A helical minibinder against a TfoX N-terminal domain

The starting design is a 77-residue minibinder with three helices, set against a TfoX N-terminal domain-containing protein from Pseudomonadota. It lays its third helix across the target's strands and neighbouring loops, with its first helix alongside.

The target sequence: MVKPVDPFALHACELLSGVGPCVARRMFGGWGISTDGMNIAIIAWDTLFLKTNTDTEARWLAAGGRPFVYEAKGKAMKLNYFTPPDEALESPALMLPWARLALEAAVAARKPKRRTRR

The starting binder sequence: MSPEERKELRELIREFRENRPELVKLLTPGMAKELIRLGRQVIREGGKSPAIFREYRAFFFVIFVQMLDEAEAEHHQ

Backbone model:
Amino acid sequence: MVKPVDPFALHACELLSGVGPCVARRMFGGWGISTDGMNIAIIAWDTLFLKTNTDTEARWLAAGGRPFVYEAKGKAMKLNYFTPPDEALESPALMLPWARLALEAAVAARKPKRRTRR
Amino acid sequence: MSPEERKELRELIREFRENRPELVKLLTPGMAKELIRLGRQVIREGGKSPAIFREYRAFFFVIFVQMLDEAEAEHHQ
């Protein structure tokens, strides 16, 4: 029997498909969405966040994006994942520029080696 | 806790066990302490505090996301 995939996770994969086939994996009550073995988005509860990095962050902020933040007991952990503009959620075509930025961040995160020895 | 939340907790524990080798590489003593603290609070408060169960689940999810990012970032000999 095939496990049901959340409709929102399926929809997110369709929205992001302009950069390639996407796979959703359920973990710890949320979803990770990957293409070509690289995670490019997460779904935290009911909200989609796309992978960012410091080079692209300003573009996400300018579009009204908000980062995923986990906060407990006065501690906050900000992940490099931002919400896309609401319009991007309407279609894969509108999502594509943002999906490309997420893929760019994922590719940049693949550092080939360290600068110094451990 | 509701029956649905209890099932979710069991799945969360199972997912932790299945991914434990990778997850423990990311746990500092402080993170391990917080994981234990939240787990005890979930047990202590039962289903009367949905916020505490959501916090516990969110902490695991953050660790999972860090695991995914760390695996992509490192190319070690």

Along binder helix 3, A58, F61, V62 and V65 cover a largely hydrophobic surface that includes target I42, W45, F68, Y70 and L79. Target F28, on a loop, sits among binder L12, E15, L23, F60 and F64. Near the end of helix 3, binder D69 and E72 form salt bridges with target K51.

Every structure and outcome here is a computed prediction, not a laboratory result. Substitutions are always in the binder, and each mutant is compared with the template, meaning the best design so far.

If E55R/F64W were made, binding would probably be compromised. In the template these helix 3 residues both meet the target, E55 at target A72 and F64 at target M27 and F28. The mutant has no reliable placement, so the effects of the reversed charge and the larger ring cannot be separated.

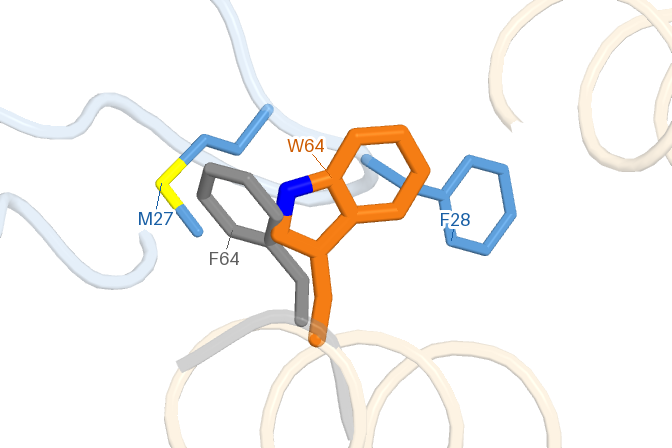
F64W beside target M27 and F28, with the old side chain gray, the new one orange and target residues blue. Dashes in these pictures mark polar contacts in a single prediction; some don't hold up in repeat predictions, and the text doesn't count them.

The predicted affinity of the E72Y mutant, set against the template, comes out behind. Besides pairing with target K51, binder E72 rests on target M38 and N39 and hydrogen-bonds to the latter's backbone. Tyrosine removes the charge and adds bulk, either of which may explain why no dependable pose emerges.

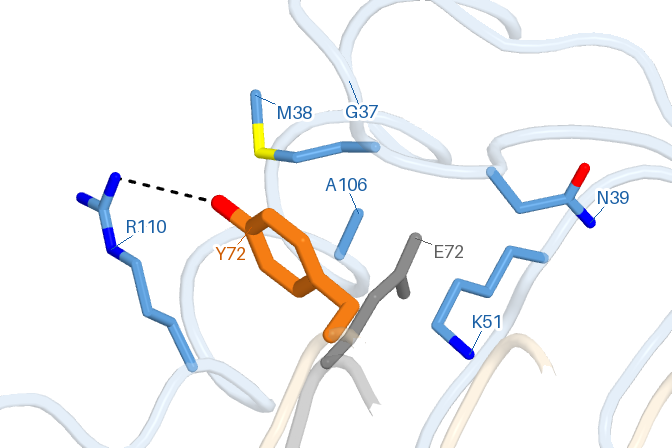
E72Y with target M38, N39, K51 and R110.

Here is what R37Y/L38V does to this binder: it lowers predicted affinity. On helix 2, binder R37 lies near the like charge of target K73, while binder L38 has no consistent target contact. Removing a repulsion sounds helpful, but the mutant cannot be placed with confidence. Valine may support the helix less well than leucine, though neither substitution is tested alone.

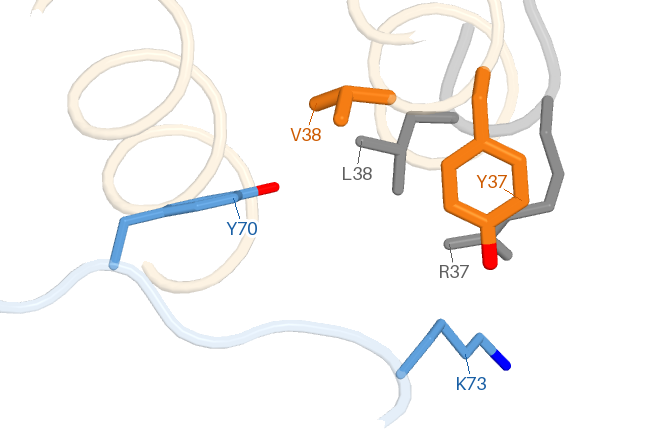
R37Y/L38V laid onto the earlier design's pose, with target Y70 and K73.

It seems from the prediction that the L23M/F64Y mutant binds more strongly than the template, and it becomes the new template. Binder positions 23, on helix 1, and 64 both keep touching target F28, and 64 also keeps target M27. Binder F16 now reaches target F28, and binder F61 reaches target F68. Flexible methionine and a ring of nearly unchanged size may fit this region better, but the credit belongs to the pair.

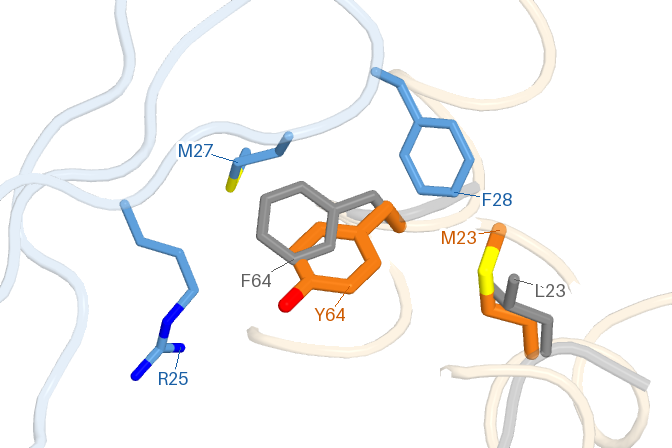
L23M/F64Y with target R25, M27 and F28.

N19D/Q66R versus the template: predicted to be much weaker. Beforehand, binder N19 on helix 1 has no lasting target contact, and Q66 on helix 3 only grazes target M77 and L79. Afterwards there is no trustworthy pose, and such sparse contacts do not explain so large a loss.

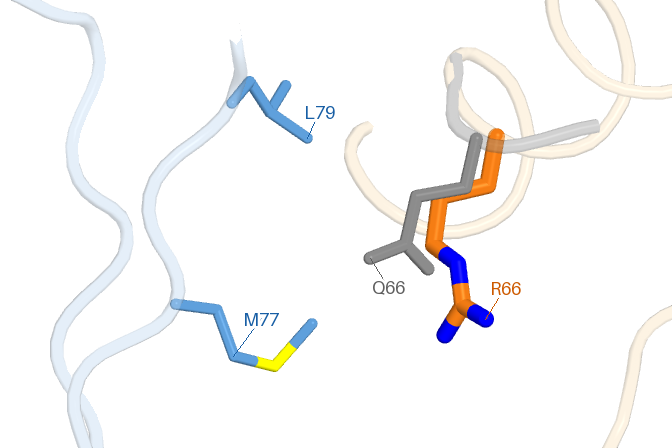
Q66R with target M77 and L79.

If R20T/Q66R were made, binding would be expected to suffer. Binder position 20, on helix 1, makes no steady target contact in either form, while binder R66 settles against target L79. Binder E15 gains a salt bridge to target R26, but binder F61 loses target W45. These mixed changes do not show which substitution is responsible.

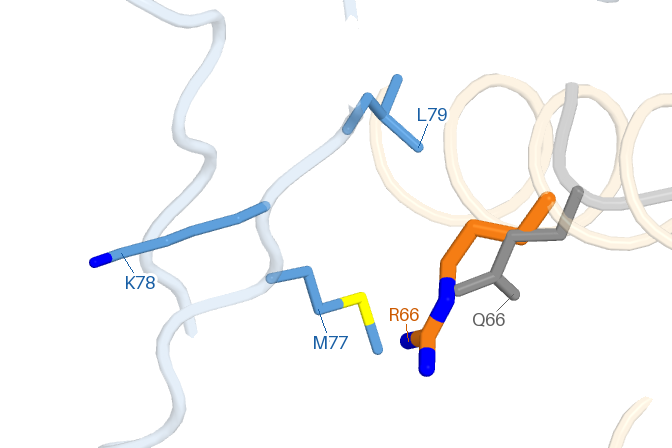
Q66R with target M77, K78 and L79.

The computed affinity of the F59V/L68K mutant falls behind the template's. On helix 3, F59 touches target Y70 and M77, and valine keeps only the former. Binder L68 lies against target M27 and N39, and lysine holds neither. Lost hydrophobic packing at either position is a plausible cause, and binder F16 also slips off target F28.

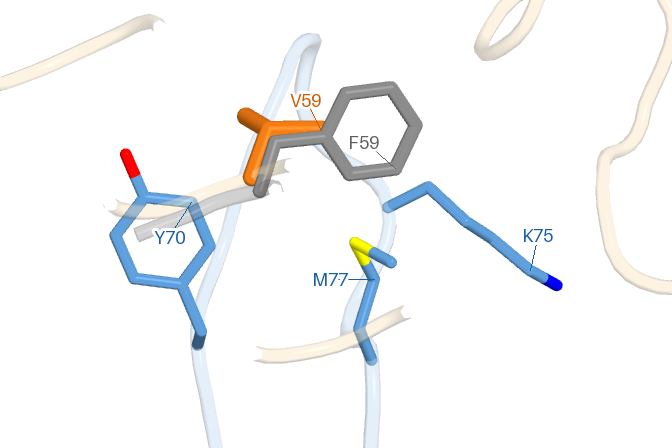
F59V with target Y70, K75 and M77.

Here is what F60M does: it reduces modelled affinity. Methionine at this helix 3 position still touches target F28, but binder M23 loses that residue and binder E15 loses target M27. A flat, rigid ring probably organizes the pocket around target F28 better than a flexible chain does.

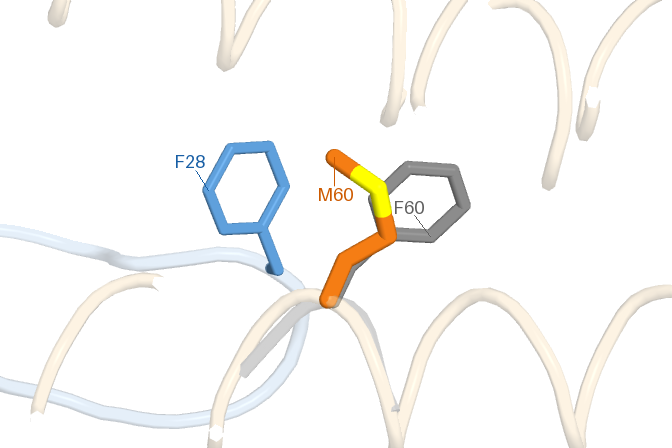
F60M with target F28.

The N19D mutant is predicted to bind far less strongly than the template. Binder N19 has no persistent target contact, yet with aspartate the binder cannot be reliably positioned. The contacts offer no explanation, although the added negative charge may be poorly tolerated among its present neighbours.

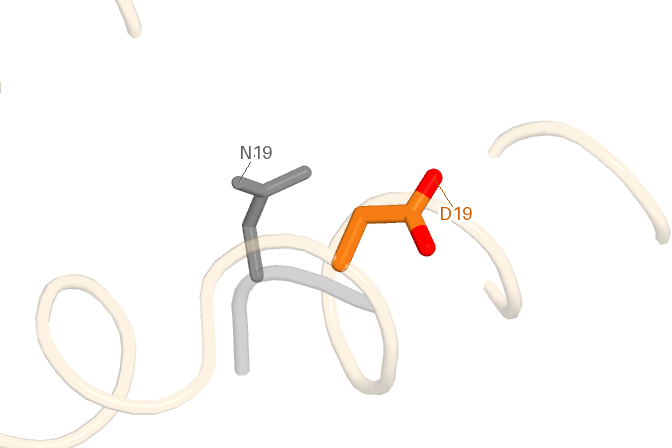
N19D laid onto the earlier design's pose, with no target residue close enough to draw.

Q66R versus the template: stronger in the prediction, so it is carried forward. Where glutamine only brushes target M77 and L79, arginine rests against target M77, and binder R57 picks up target G29. Arginine's longer side chain may supply the reach. This also suggests that R20T is the liability in the earlier R20T/Q66R mutant.

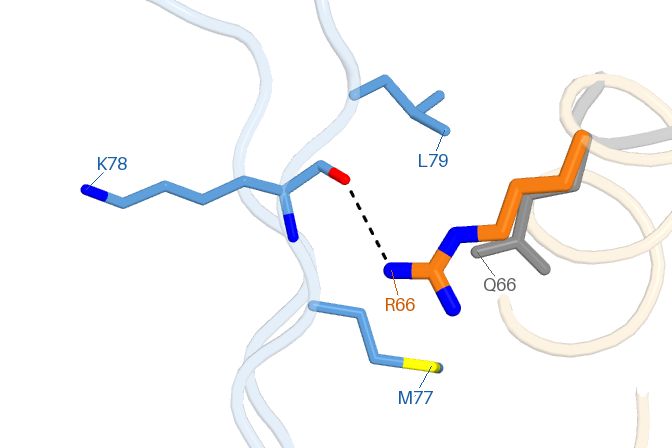
Q66R with target M77, K78 and L79.

If A58M were made, predicted binding would weaken. Binder A58, on helix 3, sits against target W45 and Y70, and methionine keeps both while adding target A44. However, binder E55 loses target Y70, R57 loses target G29, and E15 loses its hydrogen bond to the backbone of target F28. The extra bulk may nudge the binder out of its seat.

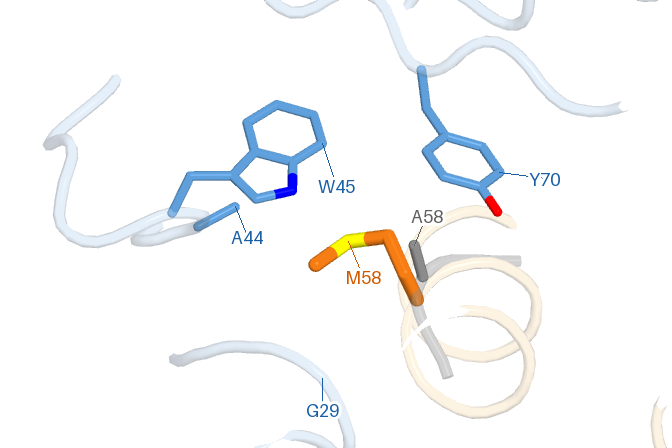
A58M with target G29, A44, W45 and Y70.

The predicted affinity of the G47R mutant comes out behind the template's. Neither residue at this binder loop position engages the target steadily. Elsewhere, binder E22 gains a salt bridge to target R25, while binder L12 loses target F28 and E55 loses target Y70. Glycine permits unusual backbone angles, so replacing it may change how the helices lie.

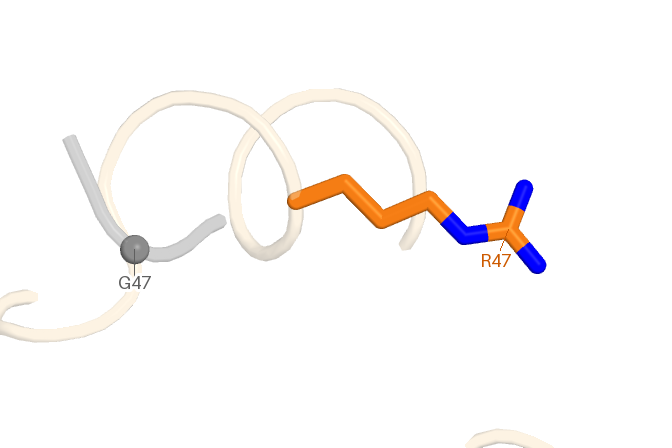
G47R with the old binder laid onto the new pose and no target residue close enough to draw.

Here is what F59A/I63A does: it lowers expected affinity. Alanine at binder position 59 keeps target Y70 but loses target M77, just as valine does. Position 63, a helical turn along, has no regular target contact before or after. Shortening these side chains may cost interface packing, support within the binder, or both.

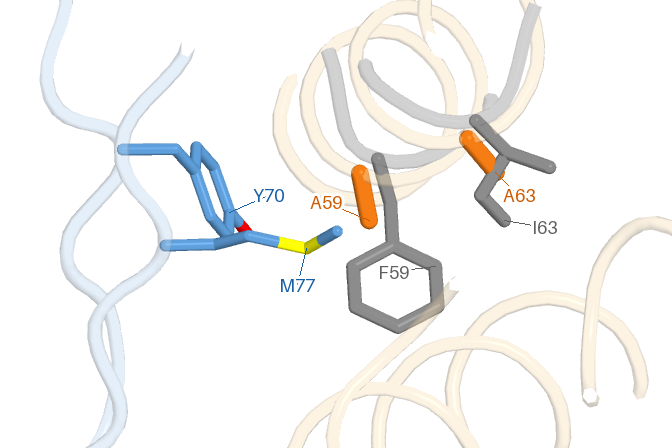
F59A/I63A with target Y70 and M77.

It seems that the F60M/R66K mutant, as modelled, binds less strongly than the template. Binder M60 still meets target F28, and binder K66 keeps target M77 while adding target L79, so the contacts show no obvious defect. F60M is unfavourable alone and may account for the loss, leaving the effect of lysine unresolved.

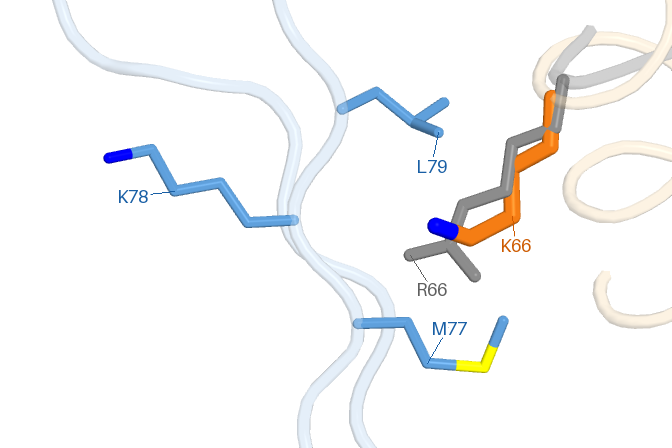
R66K with target M77, K78 and L79.

N19D/R20T versus the template: predicted to be much stronger, and both substitutions are kept. Neither original residue holds a target contact. Now binder D19 lies against target R26 and F28 and hydrogen-bonds to the latter's backbone, while binder T20 just skims target F28. Binder L12 and E15 give up target F28, and binder M23 extends to target R25 and M27.

Each substitution without the other is unfavourable, even with binder R66 present, so the gain depends on the combination. Perhaps replacing the adjacent arginine frees the aspartate, or lets helix 1 shift so that it can reach the target backbone.

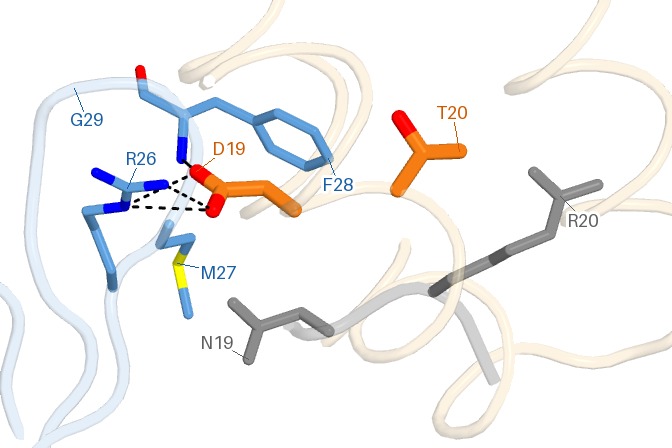
N19D/R20T with the old binder laid onto the new pose, beside target R26, M27, F28 and G29.

If V62I/V65L were made, binding would be expected to fall sharply. In the middle of helix 3, V62 contacts target F68, Y70, M77 and L79, and V65 contacts target I42, L79 and Y81. Each substitution adds only one carbon, yet no convincing pose remains. At least one of these sites probably has little room to spare.

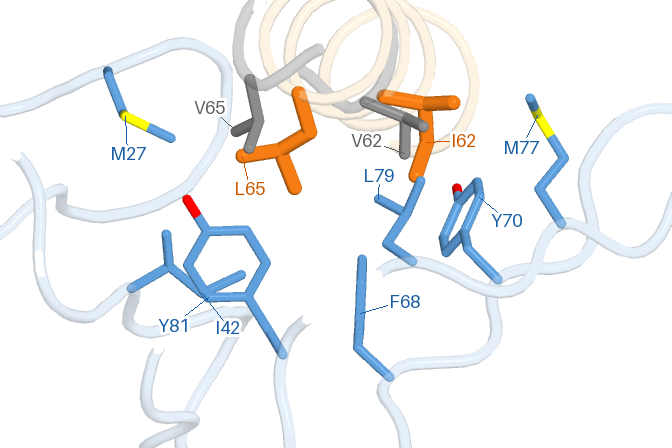
V62I/V65L with target I42, F68, Y70, M77, L79 and Y81.

The best design overall carries N19D/R20T/L23M/F64Y/Q66R. Its interface is modelled with confidence, and it is predicted to bind far better than the starting design.

The final binder sequence: MSPEERKELRELIREFREDTPEMVKLLTPGMAKELIRLGRQVIREGGKSPAIFREYRAFFFVIYVRMLDEAEAEHHQ

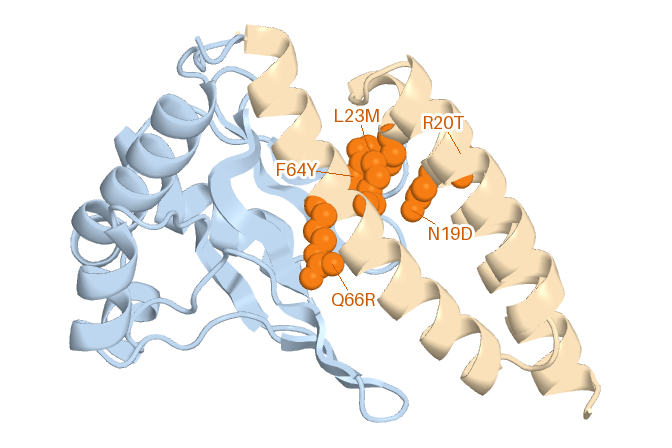
The whole final complex, with the target pale blue, the binder pale orange and side chains that differ from the start as orange spheres.

The predictions favor a binder that lays a closely fitting hydrophobic helix across the target's strands. On the binder, that means small A58, aromatic F59 and F61, and compact valines at 62 and 65. Arginine suits binder position 66, and in the final model it touches target L79 and hydrogen-bonds to the backbone of target K78. Acidic residues finish the helix face, with binder D69 pairing with target K51 and binder E72 bonding to the backbone of target N39.

The predictions also favor enclosing target F28 with binder F16, M23, F60 and Y64, and securing its backbone with binder D19, provided T20 accompanies it. They disfavor either half of that pair alone, methionine at binder 58 or 60, tyrosine at 72, arginine at the loop glycine 47, and enlarging both central valines. Mutants that shrink F59 while also changing I63 or L68 fare worse too, as do E55R/F64W and R37Y/L38V, although those warnings apply to the combinations.